# A minibinder against NSF attachment protein beta

The binder covers a largely helical surface of NSF attachment protein beta, where hydrophobic side chains lie among lysines and histidines, together with a neighbouring loop. It is a 70-residue minibinder that meets this surface with its first two helices. Nothing here has been made or assayed, so every structure and every effect on binding is a prediction.

Target sequence: MDNAGKEREAVQLMAEAEKRVKASHSFLRGLFGGNTRIEEACEMYTRAANMFKMAKNWSAAGNAFCQAAKLHMQLQSKHDSATSFVDAGNAYKKADPQGKVHDCGQAPHHHRRDLRDRASGH

Starting binder: DDSLSDEVERFQRKFNRRYQRVIDFSERHGASDDDLDDLLQVLARSLANDDDADDEAFIALLERALRRRR

The predicted pose of the binder on its target:
């Protein structure tokens, strides 16, 4: 499997993980099915992240690890969440080694003040 | 519900702040790649314990980890 094939498979895993998270709301939310869907999504996000790493798509790897870390916190697994967050940070550092700081799951822009003024107007 | 979402965001913000401290510390001390790996393990353990230590206490942990490598 070439790098383009690895990236395509990783994108499919990301999409499938999203479907698992959405399904956690609809069927067994108050019983056991919600956590099962979230656990499956964690595995899919982690698998996608590792495939992005093998394809040297460091940005996408960081994004996938960040998603896994958030789900681990939903499962109240601080150890797994911390590990996933650190993996995300390392991937982002490889994507931009001369960059200053990469916030996990954040895309801050210098336009925030202007947008915030409009948002507060509602 | 709302409390779980707040906990996730708090934990993420704590990670972002502490990761920045590790990167800055690593640059200031000229840490090797192996040193950085050790410092990131300190970060992971600190986050997993989710203690209330301030940044000064966290920096002290990084300093101890770098000295023990010798």
């Amino acid at each position: 499997m070439d790098n383009a094939g690895k990236e395509r498979e990783a994108v499919q895993l990301m999409a499938e993980a999203e479907k698992r998270v959405k399904a956690s709301h609809s069927f067994l939310r108050g019983l056991f099915g919600g956590n099962t869907r979230i656990e499956e999504a964690c595995e899919m996000y982690t698998r996608a992240a590792n495939m992005f790493k093998m394809a040297k798509n460091w940005s996408a790897a960081g994004n996938a690890f960040c998603q896994a870390a958030k789900l681990h916190m939903q499962l109240q697994s601080k150890h797994d969440s911390a590990t996933s967050f650190v993996d995300a940070g390392n991937a982002y550092k490889k994507a931009d080694p001369q960059g200053k700081v990469h916030d996990c799951g954040q895309a801050p822009h210098h336009h925030r003040r202007d947008l915030r003024d409009r948002a507060s107007g509602h | 519900d709302d409390s779980l979402s707040d906990e996730v965001e708090r934990f993420q913000r704590k990670f972002n702040r502490r990761y920045q401290r590790v990167i800055d510390f690593s640059e200031r001390h000229g840490a090797s790649d192996d040193d950085l790996d050790d410092l990131l393990q300190v970060l992971a353990r600190s986050l997993a314990n989710d203690d209330d230590a301030d940044d000064e206490a966290f920096i002290a942990l990084l300093e101890r980890a770098l000295r023990r490598r010798r």

Substitutions are always in the binder. Each design is built on the running best, initially the starting binder, and is compared with it.

## The helical face around the target's Met73 and Phe85

Design 1 changes leucine 4 to tyrosine, phenylalanine 15 to glutamine and alanine 48 to threonine, and ranks far lower. The binder can no longer be placed reliably. Its Phe15 lies against the target's Phe85 and Val86 in the running best, so a polar amide in that hydrophobic spot is a plausible cause, though the substitutions cannot be separated.

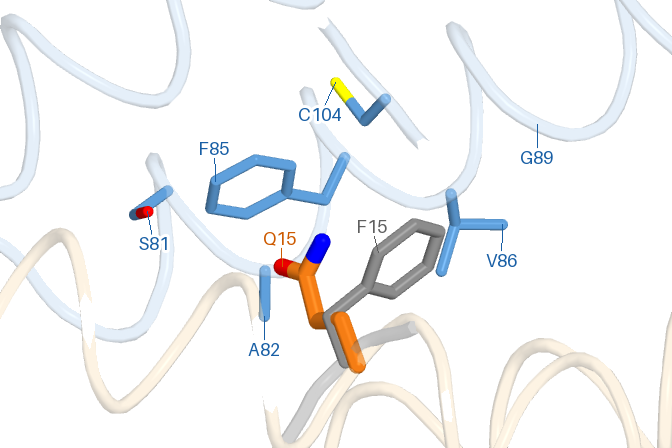
Phenylalanine 15 to glutamine, laid onto the earlier design's pose near the target's Phe85 and Val86, with the old side chain gray, the new one orange and target residues blue. These views use one predicted model apiece and draw its polar contacts as dashes; some don't hold up in repeat predictions, and the text doesn't count them.

Design 2 combines glutamate 7 to histidine, isoleucine 23 to aspartate and alanine 44 to serine. Computed binding drops sharply, and the pose becomes uncertain. The binder's original Glu7 rests on the target's Met73, while its Ile23 and Ala44 only graze the surface. Such modest contacts do not explain so large a loss.

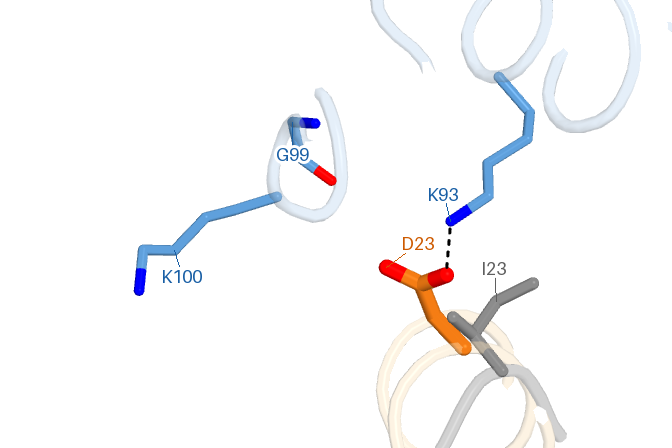
Isoleucine 23 to aspartate, with the target's Lys93 and Lys100.

With leucine 4 to threonine, phenylalanine 11 to aspartate and alanine 48 to glutamate, design 3 scores far below the running best and has no dependable pose. The binder's Phe11 normally nestles among the target's Met73, Lys78, Ser81 and Phe85. Aspartate is short and costly to strip of water, so it probably fills this site poorly.

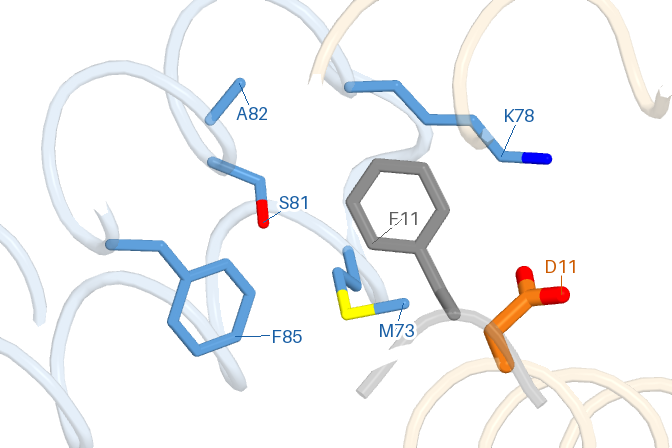
Phenylalanine 11 to aspartate, with the target's Met73, Lys78, Ser81 and Phe85.

Design 4, phenylalanine 11 to methionine plus leucine 40 to arginine, also ranks far lower, without a trustworthy placement. It removes the binder's ring beside the target's Phe85 and puts a charge where the binder's Leu40 covers the target's Val86. Either change, or the pairing, could be responsible.

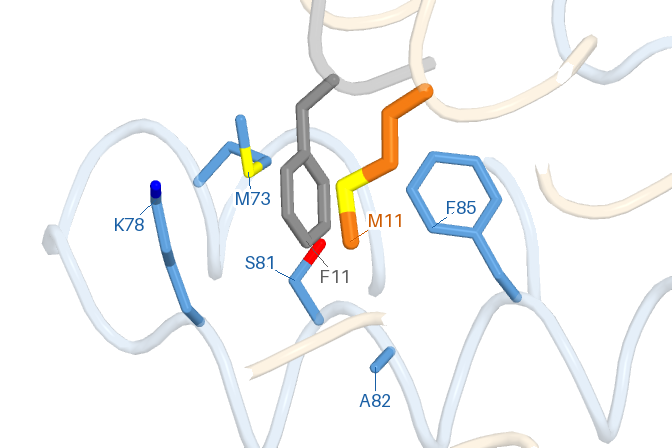
Phenylalanine 11 to methionine, with the target's Met73, Lys78 and Phe85.

In design 5, valine 8 to isoleucine and asparagine 49 to lysine make the modelled interaction stronger. The binder's Ile8 keeps the valine's partners, the target's Lys70 and Met73, and its extra carbon may fit them more snugly. Binder position 49 has no lasting target contact either way, and Asn16 loses its hydrogen bond to the backbone of the target's Cys104. The source of the gain is unclear, but both substitutions enter the running best.

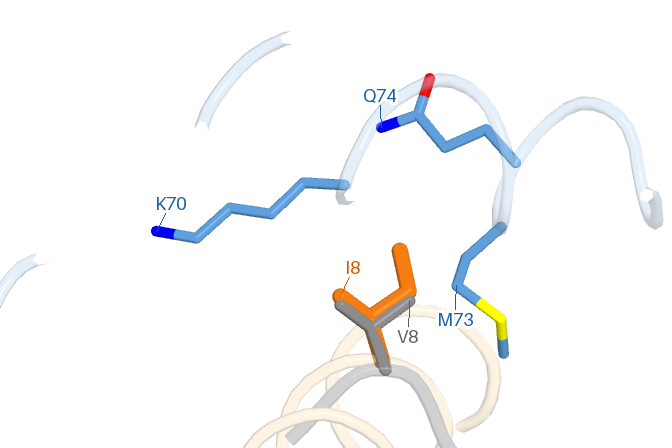
Valine 8 to isoleucine, with the target's Lys70, Met73 and Gln74.

## Helix 1 and the target's loop

Design 6 pairs phenylalanine 11 to methionine with glutamine 20 to asparagine, and ranks lower. The binder's Met11 still reaches the target's Met73 and Phe85 but misses Lys78. Its Asn20 trades packing on the target's Val101 for a hydrogen bond to that residue's backbone and contact with Lys100. The lost ring seems the likelier cost, although the binder's Ile23 also leaves the target's Lys93.

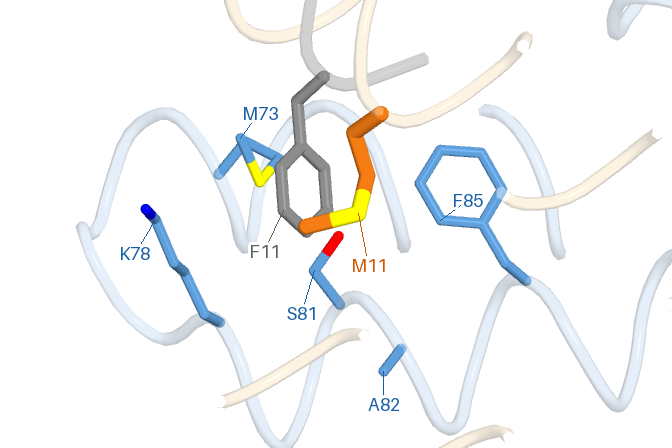
Phenylalanine 11 to methionine, with the target's Met73, Ser81, Ala82 and Phe85.

Computed binding goes up in design 7, which carries glutamine 12 to glutamate, asparagine 16 to isoleucine and glutamine 20 to asparagine. The binder's Glu12 retains packing on the target's Phe85 and Cys104 and adds a hydrogen bond to the Cys104 backbone. Where the binder's Asn16 met only the target's Asp103, Ile16 spans Val101, His102 and Asp103, and Asn20 again bonds to the Val101 backbone. Together they appear to hold the loop more fully, and all three are carried forward.

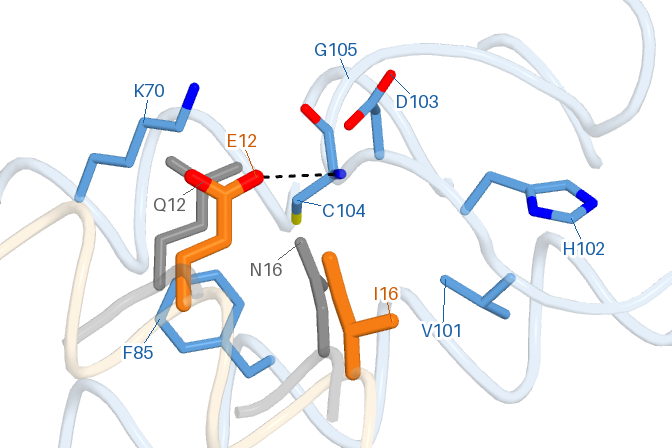
Glutamine 12 to glutamate and asparagine 16 to isoleucine, with the target's Phe85 and Val101 through Cys104.

Isoleucine 8 to valine, isoleucine 16 to phenylalanine and alanine 48 to proline leave design 8 about level with the running best, which stays in place. The binder's Val8 keeps the same partners, and its Phe16 extends to the target's Phe85, Tyr92 and Cys104. Its Pro48 picks up the target's Lys78, but its Asp50 stops packing there and its Leu43 leaves the target's Val86. Gains and losses may cancel.

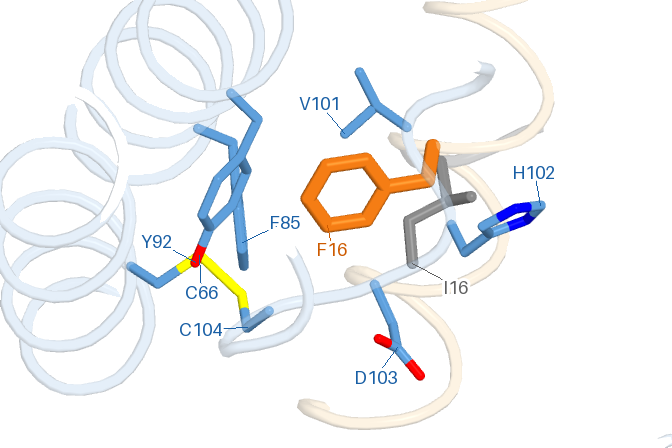
Isoleucine 16 to phenylalanine, with the target's Phe85, Tyr92 and Val101 through Cys104.

## Helix 2 and the region around the target's Lys78

Design 9 takes leucine 40 to arginine and alanine 44 to valine; it ranks about the same and is not kept. The binder's Arg40 preserves contact with the target's Val86 and hydrogen-bonds to Asn90. Its Val44 settles against the target's His79, Ala82, Thr83 and Val86, where alanine hardly reached the surface. Arginine can thus be accommodated here, but the added contacts bring no net predicted gain.

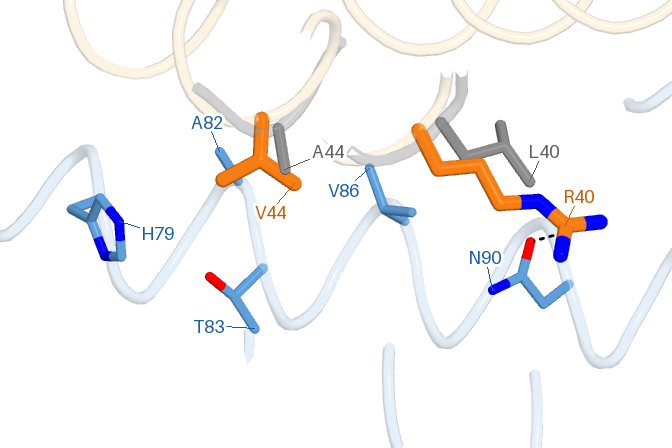
Alanine 44 to valine and leucine 40 to arginine, with the target's His79, Ala82, Thr83, Val86 and Asn90.

For design 10, arginine 10 to tyrosine, glutamate 12 to leucine and aspartate 50 to histidine are expected to hurt badly. No reliable pose emerges. Replacing the binder's Arg10 removes a like charge near the target's Lys78, but the design also gives up Asp50's salt bridge to that lysine and the Glu12 side chain that bonds to the target's Cys104. Those losses may outweigh any relief.

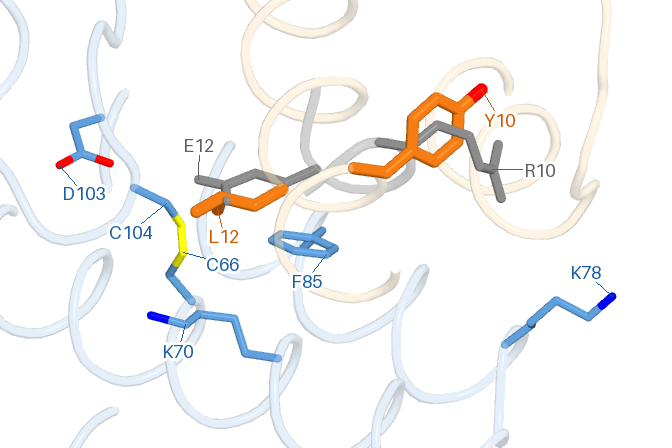
Glutamate 12 to leucine and arginine 10 to tyrosine, with the target's Lys78, Phe85 and Cys104.

Design 11 changes glutamate 12 to isoleucine, leucine 40 to asparagine and alanine 48 to tryptophan, and scores far below the running best. Its placement is uncertain, so the reasons are inferred from the old contacts. Isoleucine's side chain cannot hydrogen-bond to the target's Cys104, asparagine is a poor cover for Val86, and tryptophan may crowd His79.

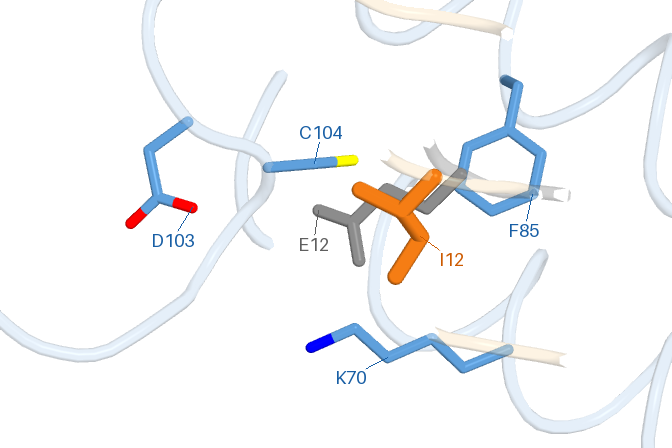
Glutamate 12 to isoleucine, with the target's Lys70, Phe85 and Cys104.

The modelled interaction gets weaker with phenylalanine 11 to methionine and alanine 48 to valine in design 12. The binder's Val48 meets the target's His79 just as alanine does, while its Met11 again misses the target's Lys78. The binder's Glu12 and Phe15 lose the target's Phe85 and Val86, respectively, as new contacts form elsewhere. The ring at binder position 11 may help seat the whole helix.

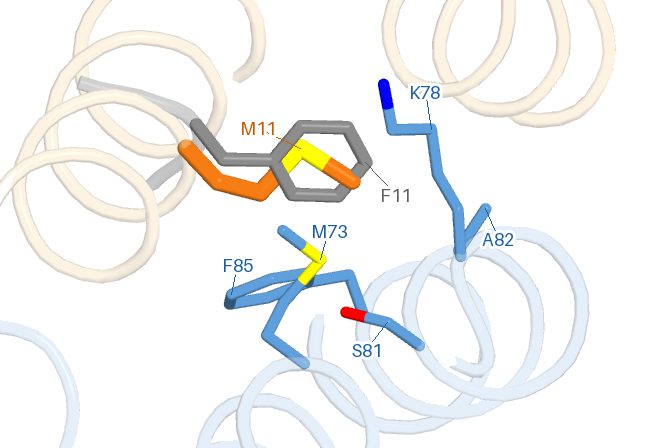
Phenylalanine 11 to methionine, with the target's Met73, Lys78, Ala82 and Phe85.

Design 13 has arginine 10 to tyrosine, leucine 47 to aspartate and aspartate 50 to glutamine, and ranks far lower. None of the new residues holds on to the target. The binder's Leu47 packing on the target's Ala82 and its Asp50 salt bridge to Lys78 both vanish, and its Phe11 also leaves Lys78. This end of the interface seems to need hydrophobic cover, a well-placed acid, or both.

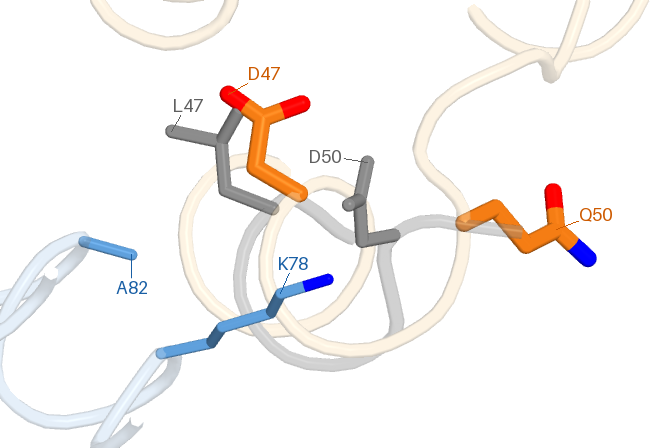
Aspartate 50 to glutamine and leucine 47 to aspartate, with the target's Lys78 and Ala82.

## The length of helix 1

Computed binding falls steeply in design 14, with phenylalanine 11 to tyrosine, phenylalanine 15 to leucine and leucine 47 to valine. The binder adopts a different pose, in which its Tyr11 has no stable partner. Its Leu15 shifts from the target's Phe85 and Val86 to Met73, Ala82 and Phe85, and its Val47 leaves Ala82 and merely brushes Val86. Even conservative changes disturb this core when combined, suggesting that shape matters alongside hydrophobicity.

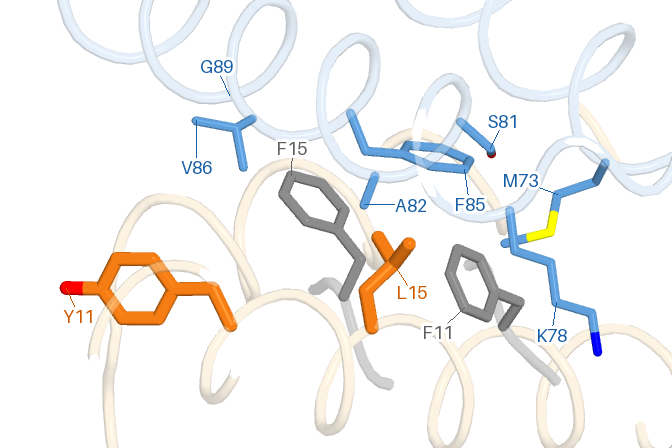
Phenylalanine 15 to leucine and phenylalanine 11 to tyrosine, with the target's Met73, Ala82, Phe85 and Val86.

Design 15 brings glutamate 12 to lysine, phenylalanine 15 to tyrosine and aspartate 24 to glutamate. It scores far below the running best, with its pose in doubt. The charge at binder position 12 is reversed near the target's Cys104, and a hydroxyl may be unwelcome beside Phe85 and Val86. Whether the binder's Glu24 could preserve Asp24's salt bridge to the target's Lys100 is unknown.

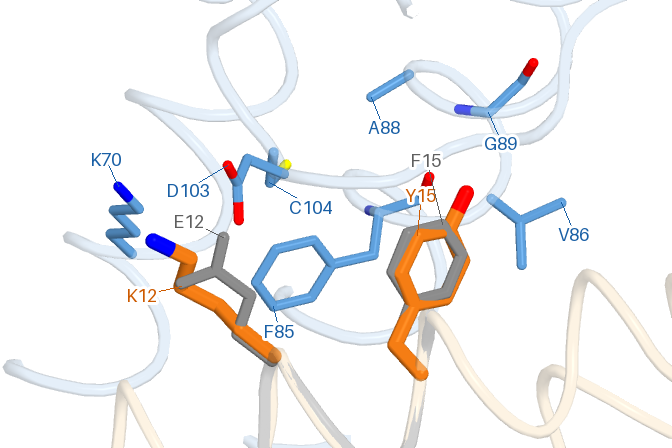
Phenylalanine 15 to tyrosine and glutamate 12 to lysine, laid onto the earlier design's pose near the target's Phe85, Val86 and Cys104.

Aspartate 1 to tryptophan and tyrosine 19 to threonine rank design 16 far lower, again without a credible pose. The binder's Asp1 only skims the target's Arg29. Its Tyr19, however, lies on the target's Gly89 and Val101 and hydrogen-bonds to the Gly89 backbone and to Asn90. Threonine is probably too short to do the same, making it the likelier cause.

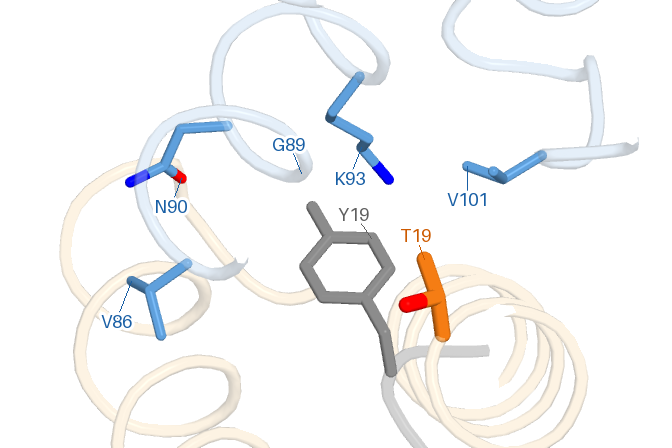
Tyrosine 19 to threonine, with the target's Gly89, Asn90 and Val101.

Design 17, asparagine 20 to tyrosine with alanine 44 to isoleucine, leaves computed binding essentially unchanged and is set aside. The binder's Tyr20 keeps the target's Lys100 but loses the Val101 backbone bond, and the binder's Ile16 and Tyr19 also leave Val101. Its Ile44 gains the same partners that valine finds in design 9, perhaps compensating.

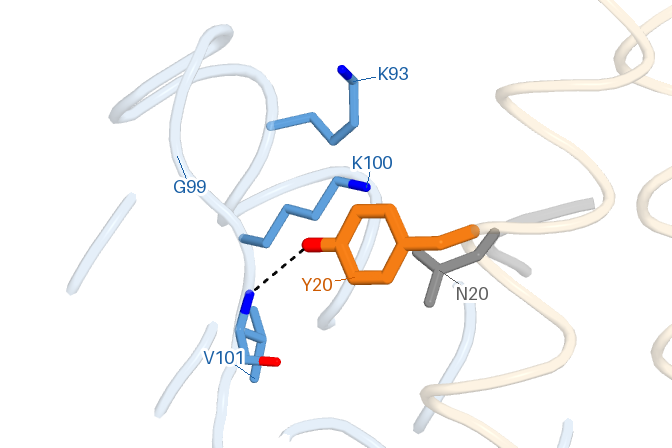
Asparagine 20 to tyrosine, with the target's Lys100 and Val101.

With phenylalanine 11 to histidine, glutamate 12 to alanine and alanine 48 to arginine, the modelled interaction of design 18 gets much weaker. The binder's His11 retains the target's Met73 and Phe85 but loses Lys78, its Ala12 cannot maintain the Cys104 bond, and its Arg48 still meets His79. The binder's Phe15 also slips off the target's Val86. New contacts elsewhere apparently do not repay a loosened core.

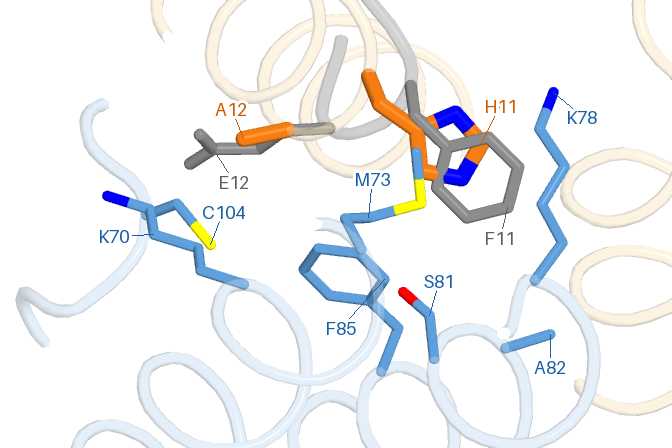
Phenylalanine 11 to histidine and glutamate 12 to alanine, with the target's Met73, Lys78, Phe85 and Cys104.

## The whole interface

The best design overall is design 7, which ranks far above the start and has a confidently predicted interface. It carries valine 8 to isoleucine, glutamine 12 to glutamate, asparagine 16 to isoleucine, glutamine 20 to asparagine and asparagine 49 to lysine.

Final binder: DDSLSDEIERFERKFIRRYNRVIDFSERHGASDDDLDDLLQVLARSLAKDDDADDEAFIALLERALRRRR

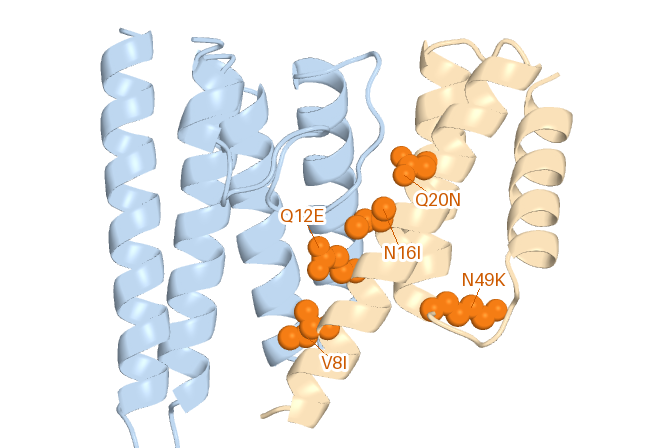
The final complex, with the target pale blue, the binder pale orange and the side chains that differ from the start as orange spheres.

No substitution is tried alone, so the preferences are inferred from combinations. The predictions favor phenylalanine at binder positions 11 and 15, over the target's Met73, Lys78, Phe85 and Val86, flanked by aliphatic residues such as Ile8 and Leu47. They also favor keeping the binder's Tyr19, which both covers the target's Gly89 and hydrogen-bonds to Asn90.

Along the target's loop, the favored arrangement is the binder's Glu12 bonding to the backbone and a hydrophobic residue at position 16, with Asn20 a replaceable contributor. The binder's Asp24 and Asp50 complement the target's Lys100 and Lys78. Binder positions 40 and 44 can accept larger side chains, though without a net predicted benefit.

The predictions argue against shrinking the binder's aromatic residues or making them more polar, replacing its Glu12 with a nonpolar or positive residue, and removing Leu47 and Asp50 together.